Refining a nanobody against a bacterial DUF3303 protein

The starting design is a nanobody modelled against a bacterial DUF3303 domain-containing protein.

Target sequence: MRFITTFKKTKECSFGSWLKLVDDLKPHMQKNGLKLIVATETEDGTRIYDIAEAETMEGITAFMSDPEVIRMRQEAGVDTDSQEVVSAVSEYHIFQN

Starting nanobody: QLQLVESGGGLVQAGGSMRLSCAASGTTGGLIPGWHRQAPGKQRELVARIFHVLAEYDDSVKGRFTISRDNTKNTVYLQMNSLKVEDTAVYYCAAERVFTEGGKRKTETYWGQGTQVTVSS

Backbone model:
């Protein structure tokens, strides 16, 4: 299943720092059948939008409720309570320009 | 504590429609609400479930059944269209909590009382 998500973060959590967090979270994402496709940050640095894929709903809930994942995201400056699923999606495209 | 209350079951002719409702009290985020059914002499089986806007269906009901939620009412619906005699079962509202404890995946499931749906030919 593929979907658009969004969440808030502090400005002190730069996009580069957030990408480092994503790298550190990779084992937890792989264990739960999750991956990120593309991500972007709002101009004010306070919100991320991303396209994610999950093999199962169980993987999503296990990942988001894992105390270690919550701690890692919160320590990096993510507001874990702000997490939303914006929409289910079918297709995406990345333009090579 | 979480409590689930179903409503909307009954008798319907084949080809008809019915909507089931499941109201939750004490619901917390991170749960996967859904519907299961148990036909006479059979095991309870998953029908549909929803997480936020993400919905999954058993192949036998795809295109006929629609699961939806109203977050303002803390309620989940199952719209059943083009009903068949084989859809006759007790329908149960469920909510699944899937989490990690001690490095292992754990599942807890909360069940409603069940509501009978009977489809006559």
């Amino acid at each position: 299943m593929r979907f658009i998500t969004t969440f808030k973060k502090t400005k002190e959590c730069s996009f580069g720092s957030w990408l480092k967090l994503v790298d550190d979270l990779k084992p937890h994402m792989q264990k739960n059948g999750l991956k990120l496709i593309v991500a972007t940050e709002t101009e004010d640095g306070t919100r991320i939008y991303d396209i994610a894929e999950a093999e199962t709903m169980e993987g999503i809930t296990a990942f988001m409720s894992d105390p270690e994942v919550i701690r890692m995201r919160q320590e990096a400056g993510v507001d874990t309570d702000s997490q939303e699923v914006v929409s289910a999606v079918s297709e995406y495209h990345i333009f090579q320009n | 504590q979480l409590q689930l209350v179903e409503s909307g079951g009954g008798l319907v002719q084949a080809g008809g429609s019915m909507r089931l409702s499941c109201a939750a009290s004490g619901t917390t985020g991170g749960l996967i609400p859904g519907w299961h059914r148990q036909a006479p002499g059979k095991q309870r089986e998953l029908v549909a479930r929803i997480f936020h806007v993400l919905a999954e269906y058993d192949d036998s009901v795809k295109g006929r059944f629609t699961i939806s939620r109203d977050n303002t009412k803390n309620t989940v619906y199952l719209q059943m269209n083009s009903l068949k005699v084989e859809d006759t079962a007790v329908y149960y509202c469920a909510a699944e909590r899937v989490f990690t404890e001690g490095g292992k995946r754990k599942t807890e499931t909360y069940w409603g009382q069940g509501t009978q749906v009977t489809v006559s030919s």

Residues are numbered sequentially along each chain, without an antibody numbering scheme. The nanobody's I32, in CDR1, and F51, in CDR2, rest on a target helix bearing M57 and T61. CDR2 continues through H52, V53 and L54, which cover target strand residues F3, V85, S87 and A88. CDR3 lies along the helix and reaches the target's D66 and N32. The target's E58 forms a salt bridge with the binder's R49 and also sits near the binder's like-charged E96.

All structures here, and the direction of every change in binding, come from computation and have not been checked by experiment.

1. What happens with G to A at position 30, in CDR1? Predicted binding is about the same. Glycine only grazes the target's T61, and the added methyl group does no more. The starting design remains the current lead.

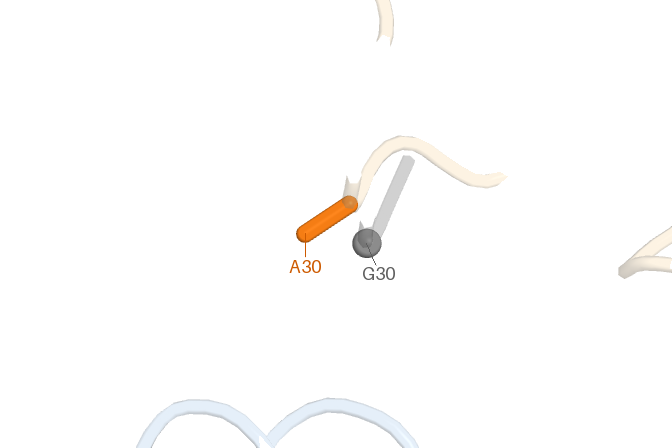
G to A at position 30, with no target residue near enough to draw; close-ups show the old side chain in gray, the new in orange and target residues in blue. In every panel, a dashed line is a polar contact in that particular model; the text follows the consensus of the predictions, so the two can differ.

2. What does T to M at position 100, in CDR3, do? The design ranks level with the current lead. Threonine rests against the target's D66, whereas the longer methionine lies against K31 and A62. One contact seems to be traded for others of similar worth, and threonine stays.

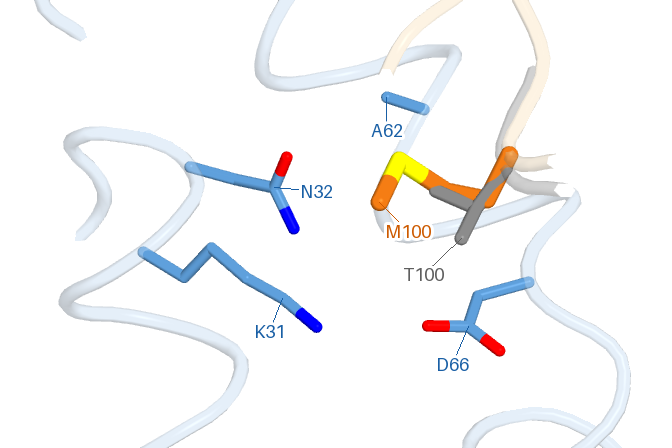
T to M at position 100, with target residues K31, N32, A62 and D66.

3. How does H to Q at position 52, in CDR2, fare? Predicted affinity rises sharply. Histidine simply leans on the target's V85, while glutamine keeps that contact and adds a hydrogen bond to the V85 backbone. Its flexible amide probably reaches the strand's main chain more easily than a rigid ring can. Elsewhere, the backbone of the binder's T100 gains a hydrogen bond to target S65, and the binder's R105 meets target A62. This design becomes the current lead.

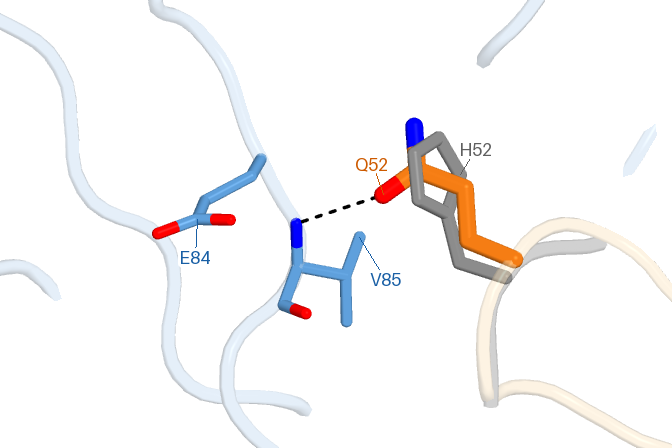
H to Q at position 52, with target residues E84 and V85.

4. What follows from L to H at position 54 together with V to N at position 98? The pair is expected to reduce affinity greatly. In the current lead, L54 sits among the target's F3, V85 and A88, while V98 contacts target E58 and hydrogen-bonds to T61 through its backbone. The variant cannot be placed reliably, so its contacts are unknown. Polar groups may suit these sites poorly, but the blame cannot be divided, and both replacements are dropped.

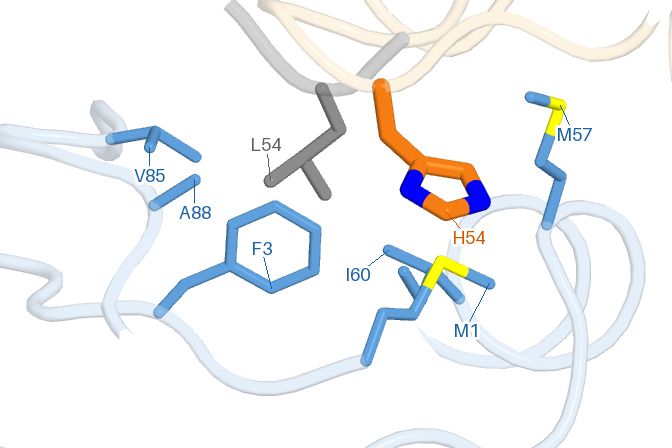
L to H at position 54, with target residues including F3, V85 and A88.

5. What about R to N at position 97, combined with T to M at position 100? Predicted affinity holds about steady. Neither residue at 97 keeps a lasting contact with the target. T100 now hydrogen-bonds to the target's A62 backbone and S65, and methionine gives up those bonds while lying against A62 and D66. Its larger surface may make up the difference. Neither replacement is kept.

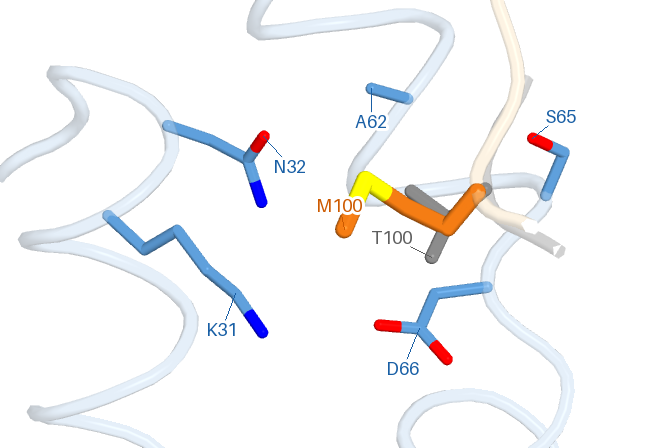
T to M at position 100, with target residues including A62, S65 and D66.

6. Where do G to R at position 29 and E to Q at position 96 take the design? Predicted binding is stronger. Glycine had no settled contact, whereas arginine reaches from CDR1 to hydrogen-bond with the backbone of the target's D81 and Q83. Glutamine only brushes target E58 and removes a negative charge beside it, plausibly easing repulsion. The binder's V98 also gains a main-chain hydrogen bond with target A62. Either replacement could be responsible, and both enter the current lead.

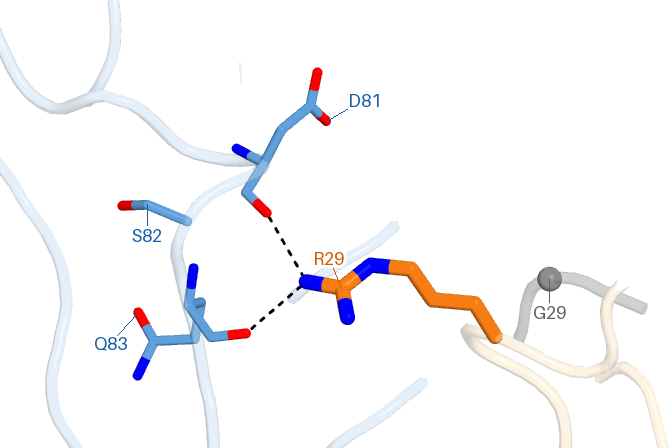
G to R at position 29, with target residues D81, S82 and Q83.

7. What if the charge is reversed, with R to E at position 29? The design ranks about the same. Glutamate loses the hydrogen bonds to the target's D81 and Q83 and finds no stable partner, which suggests that those bonds contribute little. Arginine stays.

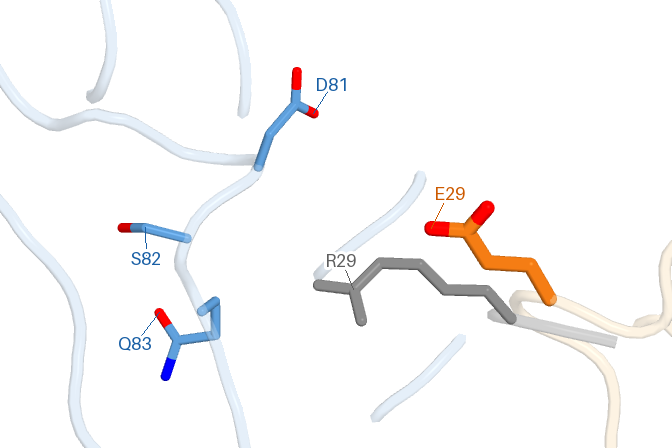
R to E at position 29, with target residues D81, S82 and Q83.

8. How does T to A at position 100 compare? The nanobody is less likely to bind, by the model. Alanine still touches the target's D66, but the hydrogen bonds to A62 and S65 disappear. The binder's I32 and R105 also lose contact with target E58 and A62, respectively. Since methionine is tolerated without those bonds, alanine may just be too small to offer anything in exchange. Threonine is retained.

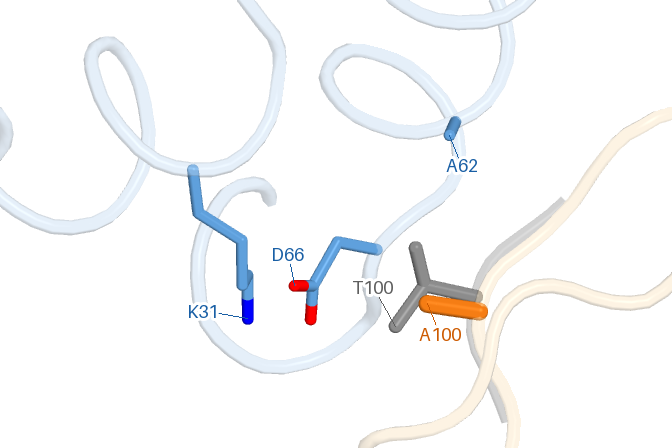
T to A at position 100, with target residues K31, A62 and D66.

9. What comes of R to Y at position 49 alongside V to Y at position 98? Predicted affinity falls steeply. R49 supplied the salt bridge to target E58, and V98 lay close against the same helix, its backbone bonded to T61 and A62. No dependable arrangement emerges for the variant. Two bulky rings may crowd the helix, though neither is tested alone, and both are discarded.

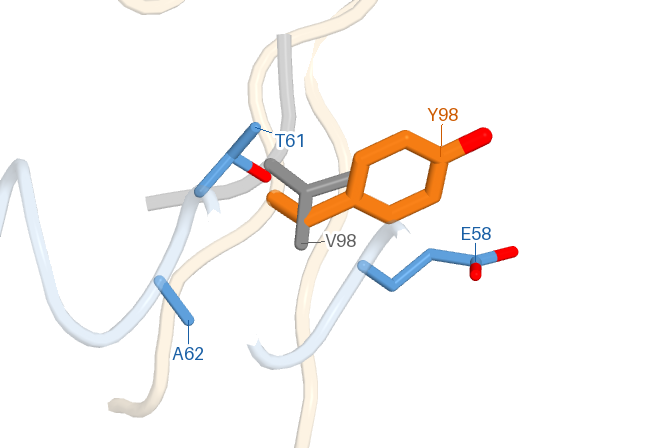
V to Y at position 98, with target residues E58, T61 and A62.

10. And R to T at position 29, with V to Y at position 53? This design ranks far lower. Threonine lacks arginine's bonds to the target's D81 and Q83. Tyrosine contacts target V85 and V86, where valine contacted V85 and S87, and the binder's I32 parts from target E58. Because step 7 loses the same arginine bonds harmlessly, tyrosine is the likelier cause, although this step cannot establish that. The current lead stands.

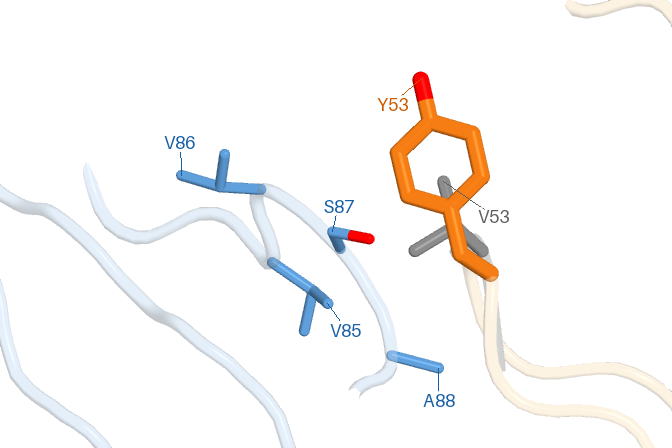
V to Y at position 53, with target residues V85, V86, S87 and A88.

11. What is the effect of F to Y at position 99, in CDR3? Predicted binding is essentially unchanged. Either ring only skims the target's T61, A62 and S65, so the hydroxyl appears to add nothing. The binder's R105 loses contact with target A62 at no evident cost, and phenylalanine stays.

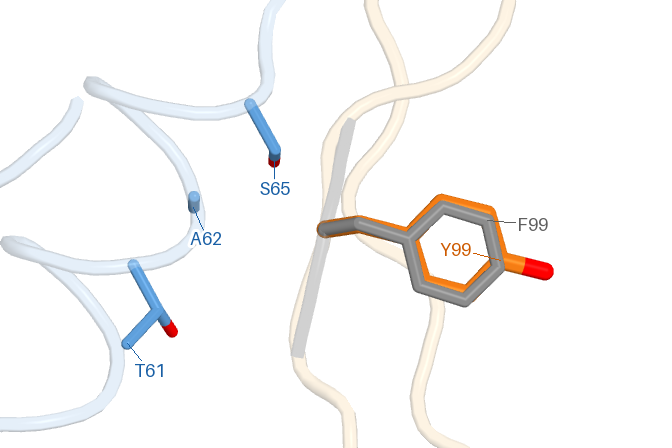
F to Y at position 99, with target residues T61, A62 and S65.

12. How does the design respond to F to M at position 51? Predicted binding is much weaker. Phenylalanine spans the target's M57, I60 and T61, while methionine reaches only M57 and I60. The binder's I32 leaves target E58, and its V98 exchanges backbone hydrogen bonds to target T61 and A62 for one to S65. The broad, rigid ring probably helps seat the neighbouring loops on the helix, and it is kept.

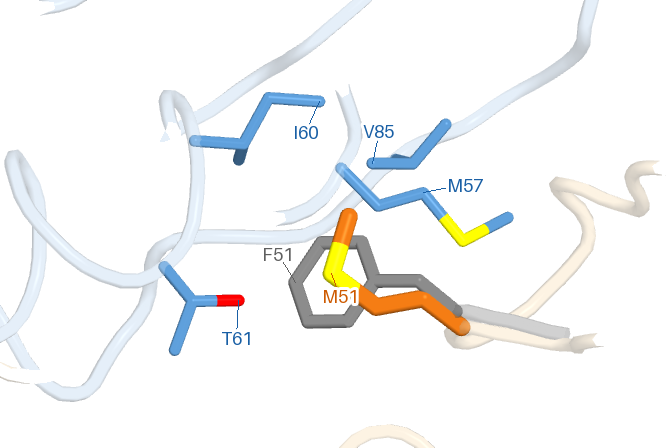
F to M at position 51, with target residues M57, I60, T61 and V85.

13. What does R to K at position 29 bring? The nanobody is about as likely to bind, by the model. Lysine keeps the positive charge but makes only glancing contact with the target's D81, again suggesting that arginine's hydrogen bonds are dispensable. The current lead is unchanged.

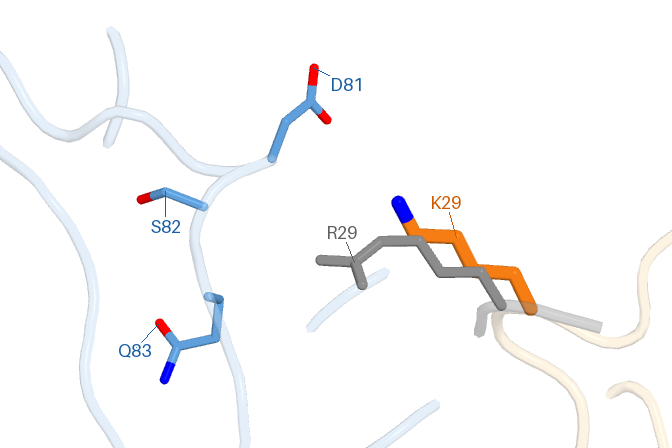
R to K at position 29, with target residues D81, S82 and Q83.

14. What happens on going back, with R to G at position 29? Predicted affinity falls. The bonds to the target's D81 and Q83 vanish, as does the main-chain bond between the binder's V98 and target A62. Q96 is still present, so arginine has a benefit of its own over glycine. Yet glutamate and lysine serve about equally well, so the cause may be glycine's flexibility loosening CDR1. Arginine remains.

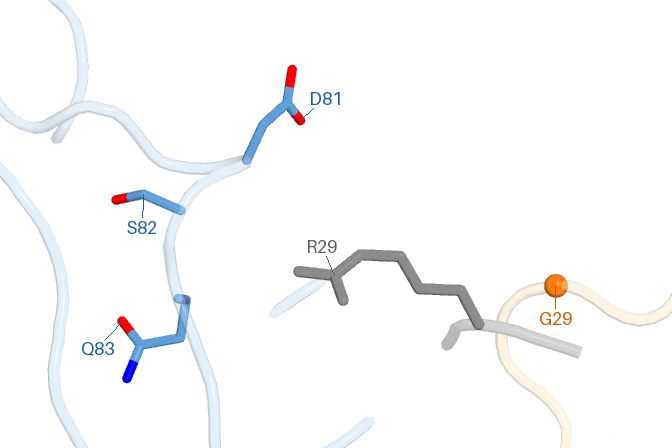
R to G at position 29, with target residues D81, S82 and Q83.

15. How does L to W at position 54 turn out? It is expected to reduce affinity substantially. Tryptophan keeps leucine's contacts with the target's F3, V85 and A88 and adds M1. However, the binder's Q52 loses its hydrogen bond to target V85, its V53 shifts from target S87 to A88, and its T100 loses the bond to target A62. The large ring seems to gain surface by displacing its neighbours, and leucine stays.

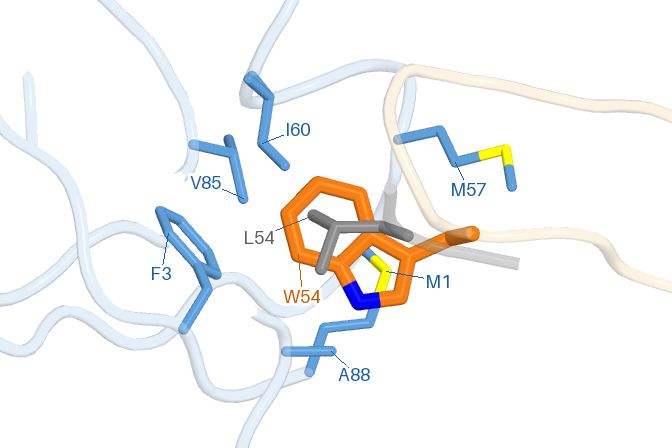
L to W at position 54, with target residues including M1, F3, V85 and A88.

16. What about G to K at position 30? This replacement is expected to enhance affinity. Where glycine hardly reached the target's T61, lysine forms a salt bridge with D81. Alanine makes no difference here in step 1, on an earlier design, so the gain probably comes from lysine's reach and charge more than from removing glycine. K30 joins the current lead.

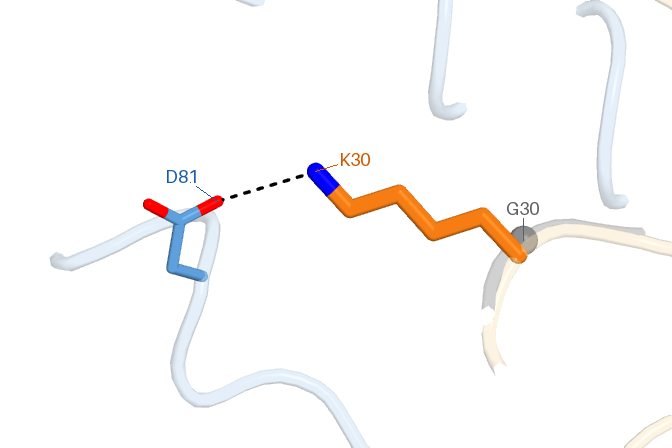
G to K at position 30, with target residue D81.

17. What results from R to M at position 49? Predicted affinity scarcely moves. Methionine preserves the contact with the target's M57 and gives up the salt bridge to E58. That bridge therefore seems optional, perhaps because pairing the charges barely repays the cost of taking them from water. Arginine is retained.

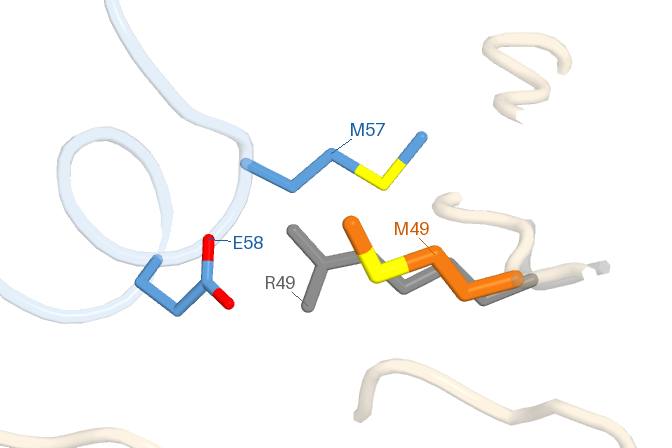
R to M at position 49, with target residues M57 and E58.

18. How does V to W at position 53 fare? The design ranks far lower. Valine lies against the target's V85 and S87, whereas tryptophan, for all its size, touches only V85. Together with step 10, this suggests that large aromatic rings fit poorly against this stretch of strand. Valine stays.

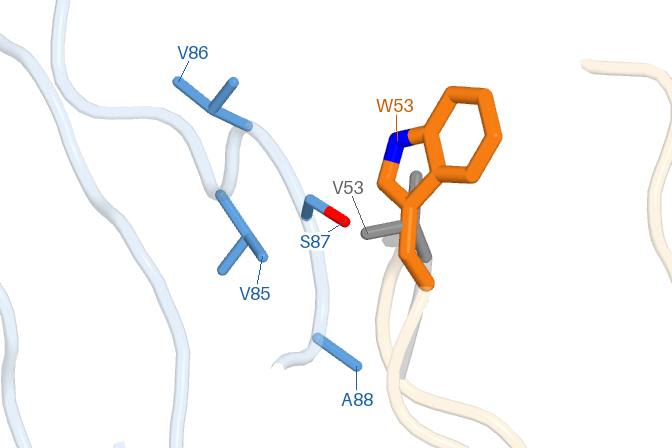
V to W at position 53, with target residues V85, V86, S87 and A88.

The best design overall is the one from step 16, and its predicted binding is far stronger than that of the start. It carries G to R at position 29, G to K at position 30, H to Q at position 52 and E to Q at position 96, and its interface is modelled with confidence.

Final nanobody: QLQLVESGGGLVQAGGSMRLSCAASGTTRKLIPGWHRQAPGKQRELVARIFQVLAEYDDSVKGRFTISRDNTKNTVYLQMNSLKVEDTAVYYCAAQRVFTEGGKRKTETYWGQGTQVTVSS

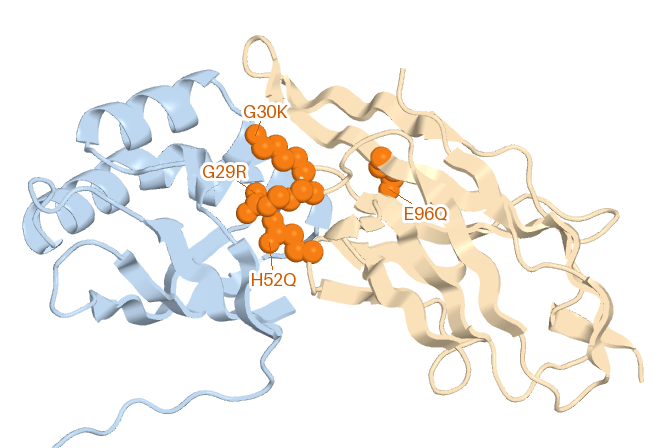
The whole final complex, with the target in pale blue, the binder in pale orange and the side chains that differ from the start as orange spheres.

What, then, does this target want from a binder? The predictions favor a closely fitted CDR2, with an aromatic ring at 51 against the target's M57, I60 and T61, a glutamine at 52 bonded to the target's V85 backbone, and modest aliphatic side chains at 53 and 54 on the strands. In CDR1 they favor a long, positive side chain at 30 to pair with target D81, while arginine, lysine or glutamate all serve at 29.

Along the helix, the favored designs keep the binder's V98 and accept threonine or methionine at 100, and arginine or methionine at 49. A neutral residue at 96 plausibly suits the nearby target E58, although neither 96 nor 98 is ever changed alone. The predictions argue against bulky rings at 53 or 54, methionine in place of the ring at 51, glycine at 29 and alanine at 100.